# Substitutions in a nanobody against a Helicobacter transcriptional terminator

A lone tryptophan, at the end of a helix near the C-terminus, marks the site that this nanobody faces. The target is a nucleic acid binding transcriptional terminator from Helicobacter, or possibly one domain of it. Every structure and outcome described here is computed rather than measured.

Target sequence: MKKEKSVIVRFYSAKSIRMCITCKNRFLQSKLIRFKAGETKLSPYNGIGRSFYICNECLIKPKTVNHIKKYIKHNEDIKEQLKEITQIWQVSKK

Starting nanobody: QVQLVESGGGSVQAGGSLRLSCAASGTTSNIYPLGWFRQAPGKEREGVAALNAFIDTTYYADSVKGRFTVSLDNAKNTVYLQMNSLKPEDTALYYCAAARGIPRRILDPEEYTYWGQGTQVTVSA

Modelled complex:
């Protein structure tokens, strides 16, 4: 019920820098989509264990599927799973 | 670089229809997410409709839902905006825009990098 807001927590999160696995460029974490590593299905990060990141420009690149294969177990549906996650991530409002 | 050329604007009576075209060309053959935006005199540019061909999904502003339809012709690299049941409030300069990647907020003009010069739509009462 009470607002849980820390200036330090929000400021720290907004400044986090991570690398896109495809282009290897560094971005603010807020500009990246975060995925769970080590699973057999490509999925959004769930807060537990290792993760990896893809920038919005690389989401549409065909070679990104090959880079994802380095972070998850064998999976034949990576392209379709990536599209599903992208659709949930994207919003129309605002 | 991506180049965008709008066409199809004009004058029409309220209740009429127009179809806008946005032809895309440039250094990439991939179609980025494309959006239609409009700006009336004295107002801020606003998102009207968008298409994300990567996930085959379309989006519409509430003010145009049911009246406007966005579509894609992959063979021509052209996105269309079919505008039906036009109202005087739809009068604006209409722009086509493309993003460099998948925008988080697909109807937000600040998410778009490449812009056409616009085509005027005028709807008289």

Numbering runs sequentially along each chain, without an antibody scheme. Each step makes substitutions in the reference, the best nanobody so far, and these are carried forward only where stated.

## Step 1: Arg104Lys

In the binder's CDR3 loop, Arg104 lies against that tryptophan, target Trp89, and hydrogen-bonds to the backbones of Trp89 and Val91. With lysine, predicted binding is weaker. No reliable pose emerges; lysine keeps the charge but may lack a flat group to rest on the ring.

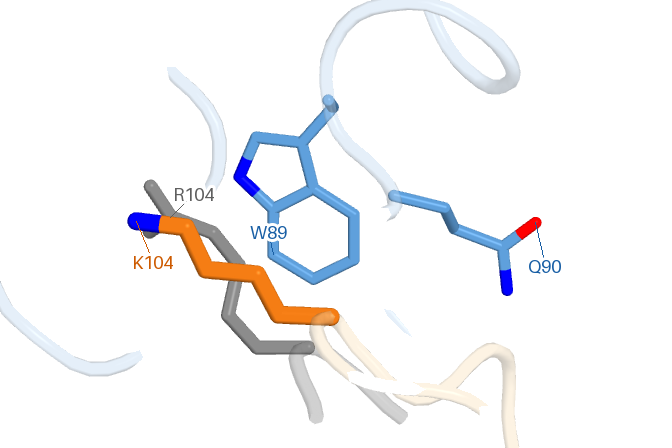
Arg104Lys beside target Trp89 and Gln90, with the old side chain gray, the new one orange and target residues blue. Each close-up shows one of several predicted models, with close polar atoms joined by dashes; some don't hold up in repeat predictions, and the text doesn't count them.

## Step 2: Gly101His and Ile102Thr

Binder Gly101 grazes target Asn56 and Glu57, while binder Ile102 bonds through its backbone to target Asn56 and nestles among Leu59, Ile60, Thr86 and Trp89. The histidine and threonine pair scores far below the reference. Its placement is uncertain. A polar threonine may suit this greasy patch poorly, or histidine may crowd the loop.

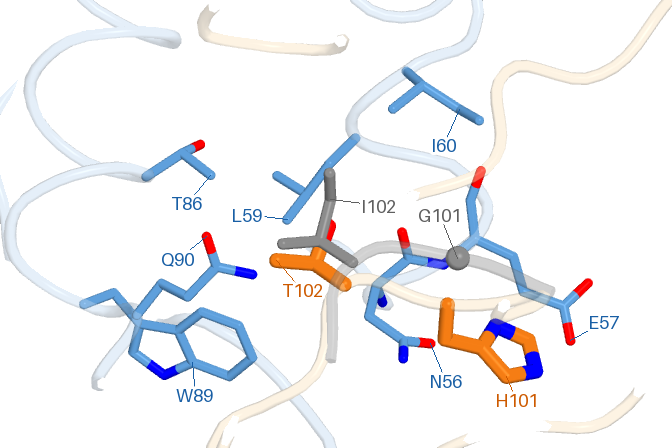
Gly101His and Ile102Thr, laid onto the reference pose, near target Asn56, Ile60 and Trp89.

## Step 3: Phe54Ile and Thr57Glu

In CDR2, Phe54 rests on target Ile60, Lys83 and Thr86, and binder Thr57 just reaches target Gln87. Substituting isoleucine and glutamate is expected to hurt badly. The model settles on no clear arrangement, and the lost ring cannot be separated from the added charge.

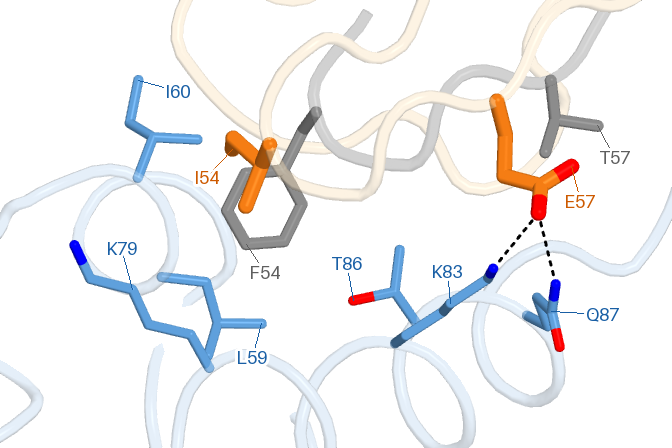
Phe54Ile and Thr57Glu near target Ile60, Lys83, Thr86 and Gln87.

## Step 4: Arg104Tyr and Ile106Leu

Tyrosine replaces the arginine on target Trp89, and leucine replaces CDR3's Ile106, which touches target Gln90 and Ser92 and pairs backbones with Val91. Predicted binding is about the same.

Tyr104 meets target Lys31, Asn56, Trp89 and Lys93 and bonds to the Lys31 backbone, while Leu106 retains only target Gln90. Both backbone bonds to Val91 disappear, as do those from binder Asn52 and Tyr59 to Gln90, so gains and losses plausibly cancel.

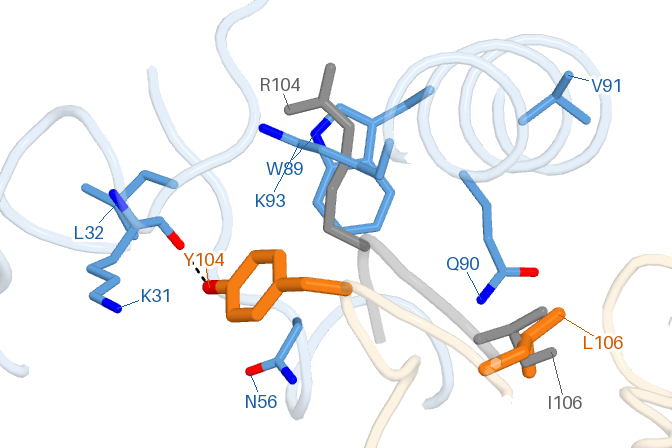
Arg104Tyr and Ile106Leu with target Lys31, Asn56, Trp89, Gln90 and Lys93.

## Step 5: Ile55Thr

Ile55 of CDR2 sits on a target helix at Lys83, Thr86 and Gln87. By the model, the threonine variant is much less likely to bind. There is no trustworthy pose, but a smaller, polar side chain probably covers the helix less well.

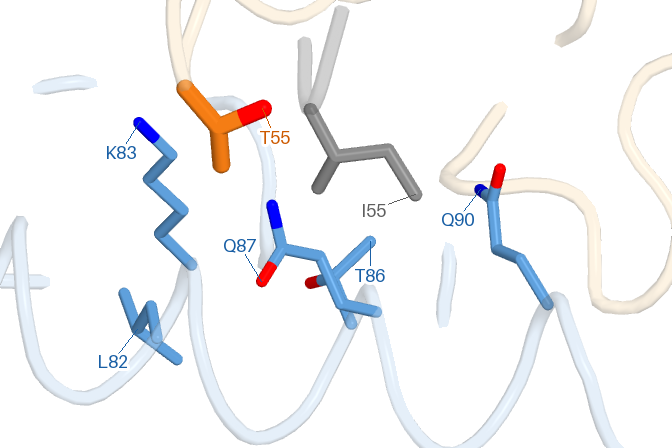
Ile55Thr beside target Lys83, Thr86 and Gln87.

## Step 6: Pro103Val

Pro103 in CDR3 hydrogen-bonds through its backbone to target Gln90. Valine scores roughly level with the reference. It only brushes target Trp89 and Gln90, while binder Arg105 picks up target Lys93, suggesting that the proline ring is dispensable.

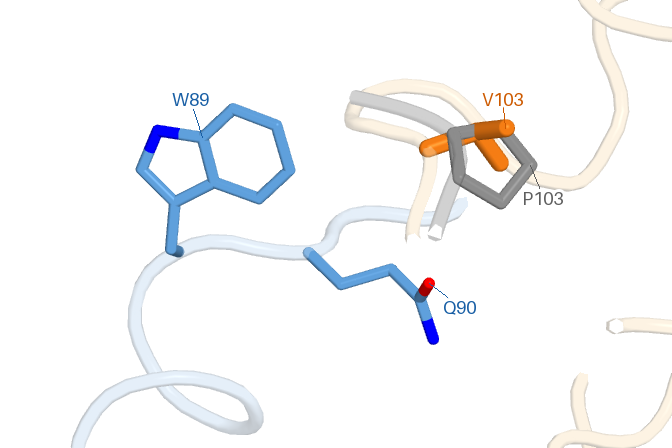
Pro103Val next to target Trp89 and Gln90.

## Step 7: Ile55Leu

Leucine takes the place of binder Ile55 against target Lys83, Thr86 and Gln87. Predicted binding is much stronger, and this variant becomes the reference.

Leu55 keeps target Lys83 and Thr86. Binder Phe54 gains a backbone bond to Lys83, and CDR3 adds contacts with target Gln90 and Val91, although binder Asn52 and Tyr59 lose their bonds to Gln90. Moving the side chain's branch away from the backbone may let the loops seat better.

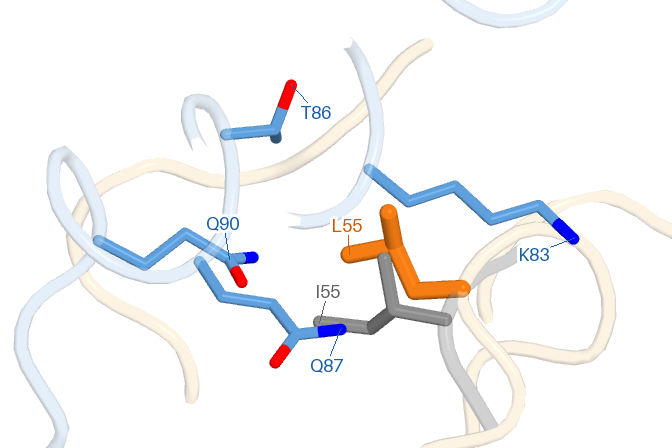
Ile55Leu with target Lys83, Thr86, Gln87 and Gln90.

## Step 8: Leu55Tyr and Ile102Leu

Binder Leu55, on target Lys83 and Thr86, becomes tyrosine, and binder Ile102, among target Leu59, Ile60, Thr86 and Gln90, becomes leucine. The pair scores above the reference, and both substitutions are carried forward.

Tyr55 contacts target Ile60, Leu82 and Lys83, with hydrogen bonds to Lys83 and the Leu59 backbone. Leu102 keeps its predecessor's contacts and adds target Trp89. Binder Phe54 gives up its bond to Lys83 and reaches target Lys61 and Pro62, while CDR1's Pro33 replaces Tyr32 against target Ile60. Fuller coverage of the hydrophobic surface may explain the gain, though neither substitution can be credited alone.

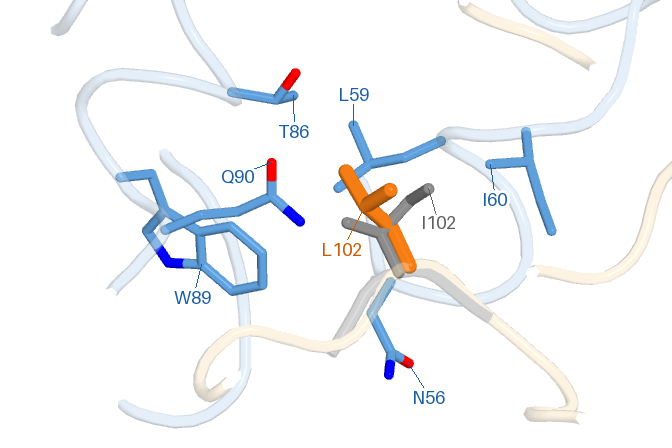
Ile102Leu among target Asn56, Leu59, Ile60, Thr86 and Trp89.

## Step 9: Tyr55Phe and Ile106Thr

Phenylalanine removes the hydroxyl from binder Tyr55, which bonds to target Leu59, and threonine replaces binder Ile106 on target Gln90 and Val91. The prediction hardly moves.

Phe55 loses that bond but keeps the other contacts and adds target Thr86. Thr106 still touches target Gln90 and pairs backbones with Val91. The ring at 55 seems to matter more than its hydroxyl, unless the substitutions offset each other.

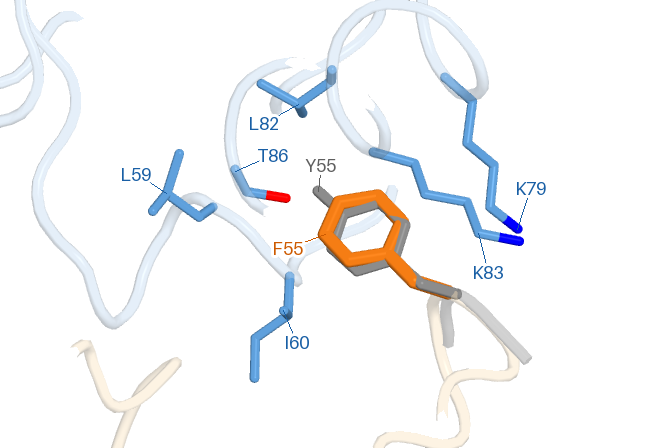
Tyr55Phe amid target Leu59, Ile60, Leu82, Lys83 and Thr86.

## Step 10: Phe54Leu

Binder Phe54 now lies against target Ile60, Lys61, Pro62 and Lys79, its backbone bonded to Lys79. Leucine scores far below the reference. The complex cannot be modelled with confidence; a branched aliphatic group presumably cannot reproduce the ring's flat face.

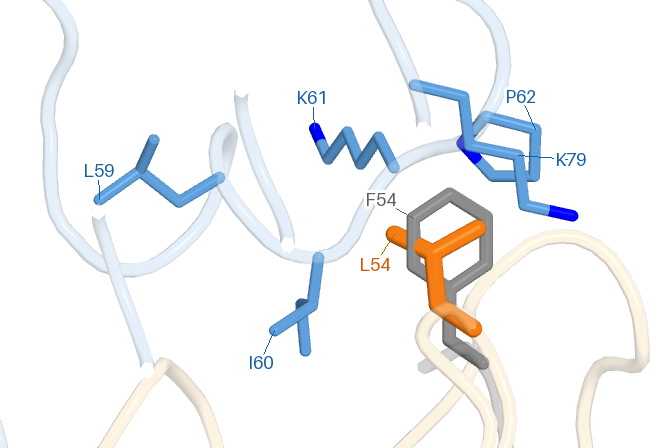
Phe54Leu near target Ile60, Lys61, Pro62 and Lys79.

## Step 11: Phe54Trp

Tryptophan enlarges the same binder ring, between target Pro62 and Lys79. The substitution is expected to hurt. Trp54 holds most contacts but loses target Lys61, and binder Arg104 and Ile106 lose their backbone bonds to target Val91. The extra bulk may shift the nanobody enough to disturb CDR3.

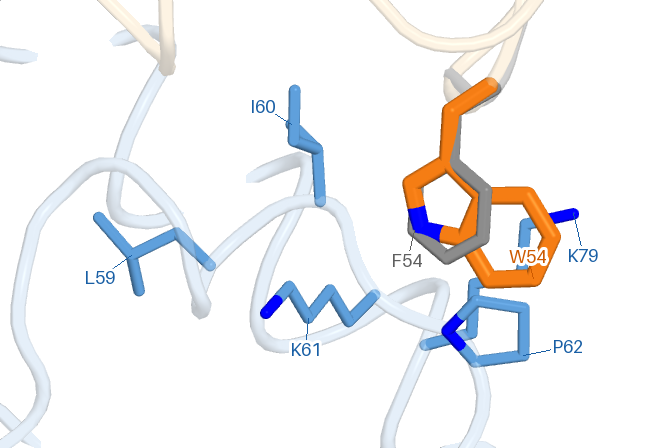
Phe54Trp with target Ile60, Lys61, Pro62 and Lys79.

## Step 12: Tyr55Thr

Binder Tyr55 spans from target Leu59 and Ile60 to Leu82 and Lys83. Threonine makes predicted binding far weaker. As in step 5, no dependable pose results, and the side chain is probably too short and polar to fill this space.

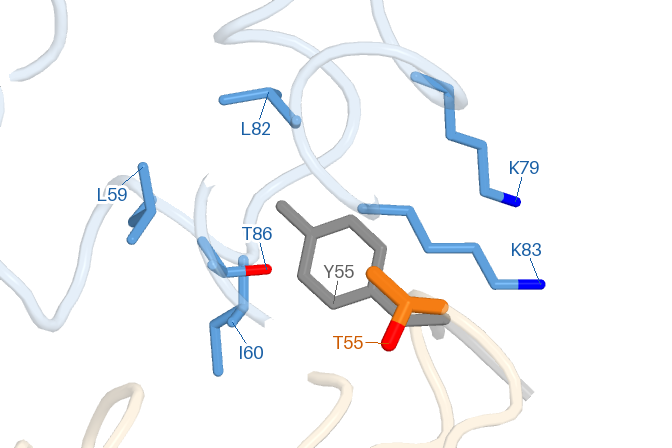
Tyr55Thr beside target Leu59, Ile60, Leu82 and Lys83.

## Step 13: Phe54Ile

Isoleucine, this time alone, replaces the binder ring that covers target Ile60, Lys61, Pro62 and Lys79. The model finds this variant much less likely to bind. Its position on the target is unresolved, which again suggests that hydrophobicity alone is insufficient here.

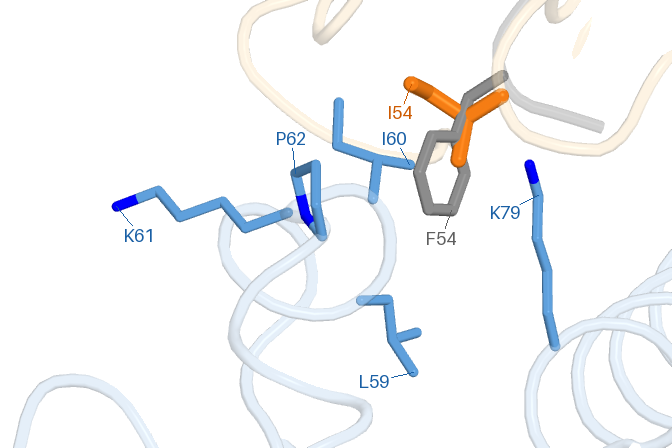
Phe54Ile near target Ile60, Lys61, Pro62 and Lys79.

## Step 14: Tyr55Trp

Binder Tyr55, bonded to target Leu59 and set against Ile60, Leu82 and Lys83, becomes tryptophan. The result scores far below the reference. Trp55 adds target Lys79 but lacks the Leu59 bond. Binder Phe54 loses its bond to Lys79, and binder Leu102 and Ile106 part from target Trp89 and Gln90, respectively. Since phenylalanine is tolerated in step 9, excess size is a likelier cause than the missing hydroxyl.

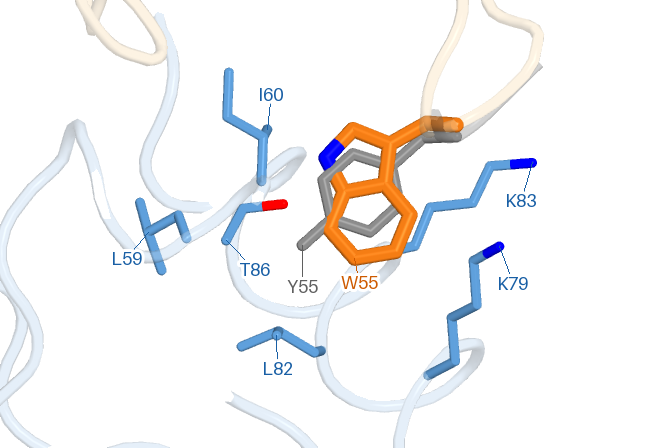
Tyr55Trp among target Leu59, Ile60, Lys79, Leu82 and Lys83.

## Step 15: Phe54Met

A flexible methionine stands in for binder Phe54 on target Ile60, Lys61, Pro62 and Lys79. Predicted binding is much weaker. Met54 touches the same residues, so its own contacts do not explain the drop. Losses elsewhere may contribute: binder Tyr55 leaves target Ile60, and CDR3 loses a hydrogen bond to target Trp89 and a contact with Gln90.

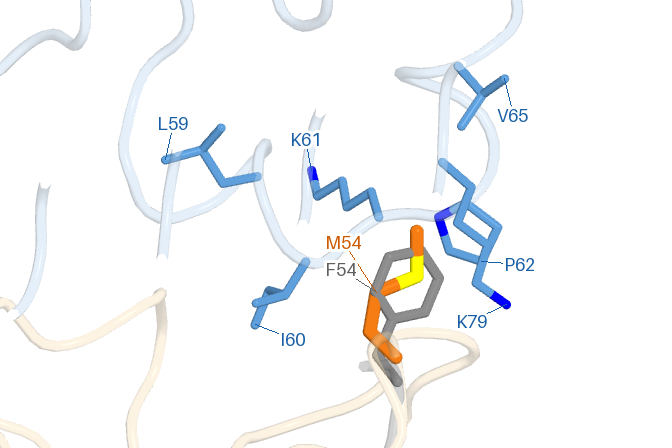
Phe54Met with target Ile60, Lys61, Pro62, Val65 and Lys79.

## Step 16: Arg100Trp and Ile106Ser

Arg100 of CDR3 forms a salt bridge with target Glu57, and binder Ile106 lies along target Gln90 and Val91. Tryptophan and serine together are expected to hurt greatly. No convincing pose is found. Losing the charge pair is a plausible cause, although serine may share the blame.

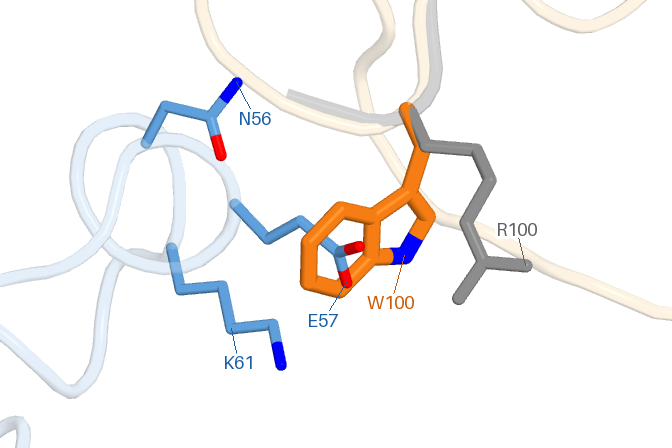
Arg100Trp, laid onto the reference pose, near target Asn56, Glu57 and Lys61.

## Step 17: Tyr59Arg

In the current reference, Tyr59 of CDR2 hydrogen-bonds to target Gln90. Arginine leaves predicted binding essentially unchanged. It bonds to the backbone of target Ser92 instead, while binder Ile106 loses its bond to target Val91, apparently an even trade.

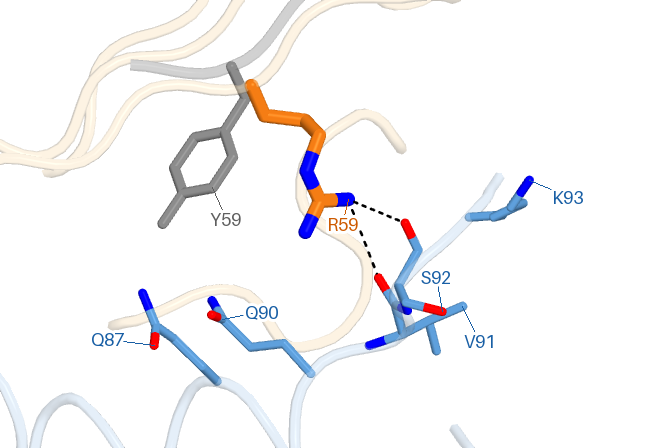
Tyr59Arg beside target Gln90, Val91 and Ser92.

## The resulting design: Ile55Tyr and Ile102Leu

The best design is the one from step 8, which scores far above the start and has a confidently predicted interface.

Final nanobody: QVQLVESGGGSVQAGGSLRLSCAASGTTSNIYPLGWFRQAPGKEREGVAALNAFYDTTYYADSVKGRFTVSLDNAKNTVYLQMNSLKPEDTALYYCAAARGLPRRILDPEEYTYWGQGTQVTVSA

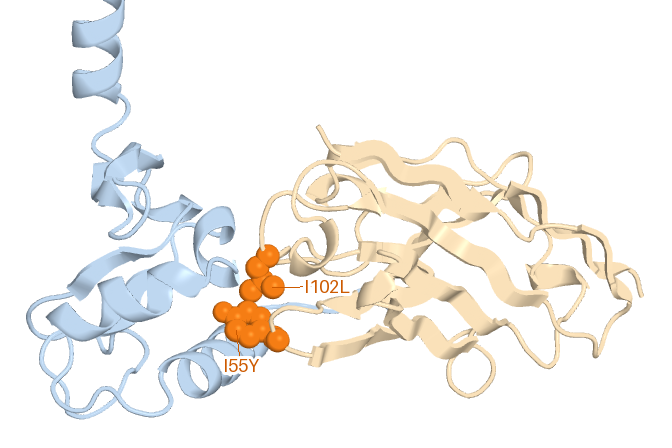
The whole final complex, with the target pale blue, the binder pale orange, and the Ile55Tyr and Ile102Leu side chains as orange spheres.

## What the target asks of a binder

The predictions favor hydrophobic coverage around target Ile60, where binder Ile31, Pro33, Phe54, Tyr55 and Leu102 converge. Position 54 prefers phenylalanine to every alternative tried. Position 55 suits tyrosine, and probably phenylalanine, bridging target Ile60 and Leu82; leucine there also scores far above isoleucine. At 102, the favored design has a leucine reaching target Trp89.

Around this core, binder Arg100 pairs with target Glu57, position 104 seems to need a flat group against target Trp89, and the CDR3 backbone bonds to target Asn56 and Val91. Binder positions 59 and 103 appear more permissive, as does 106, though it is varied only alongside other substitutions.

The predictions argue against leucine, isoleucine, methionine or tryptophan at 54, threonine or tryptophan at 55, and lysine at 104. On the less certain evidence of paired substitutions, they also discourage making 102 polar or giving up the salt bridge at 100.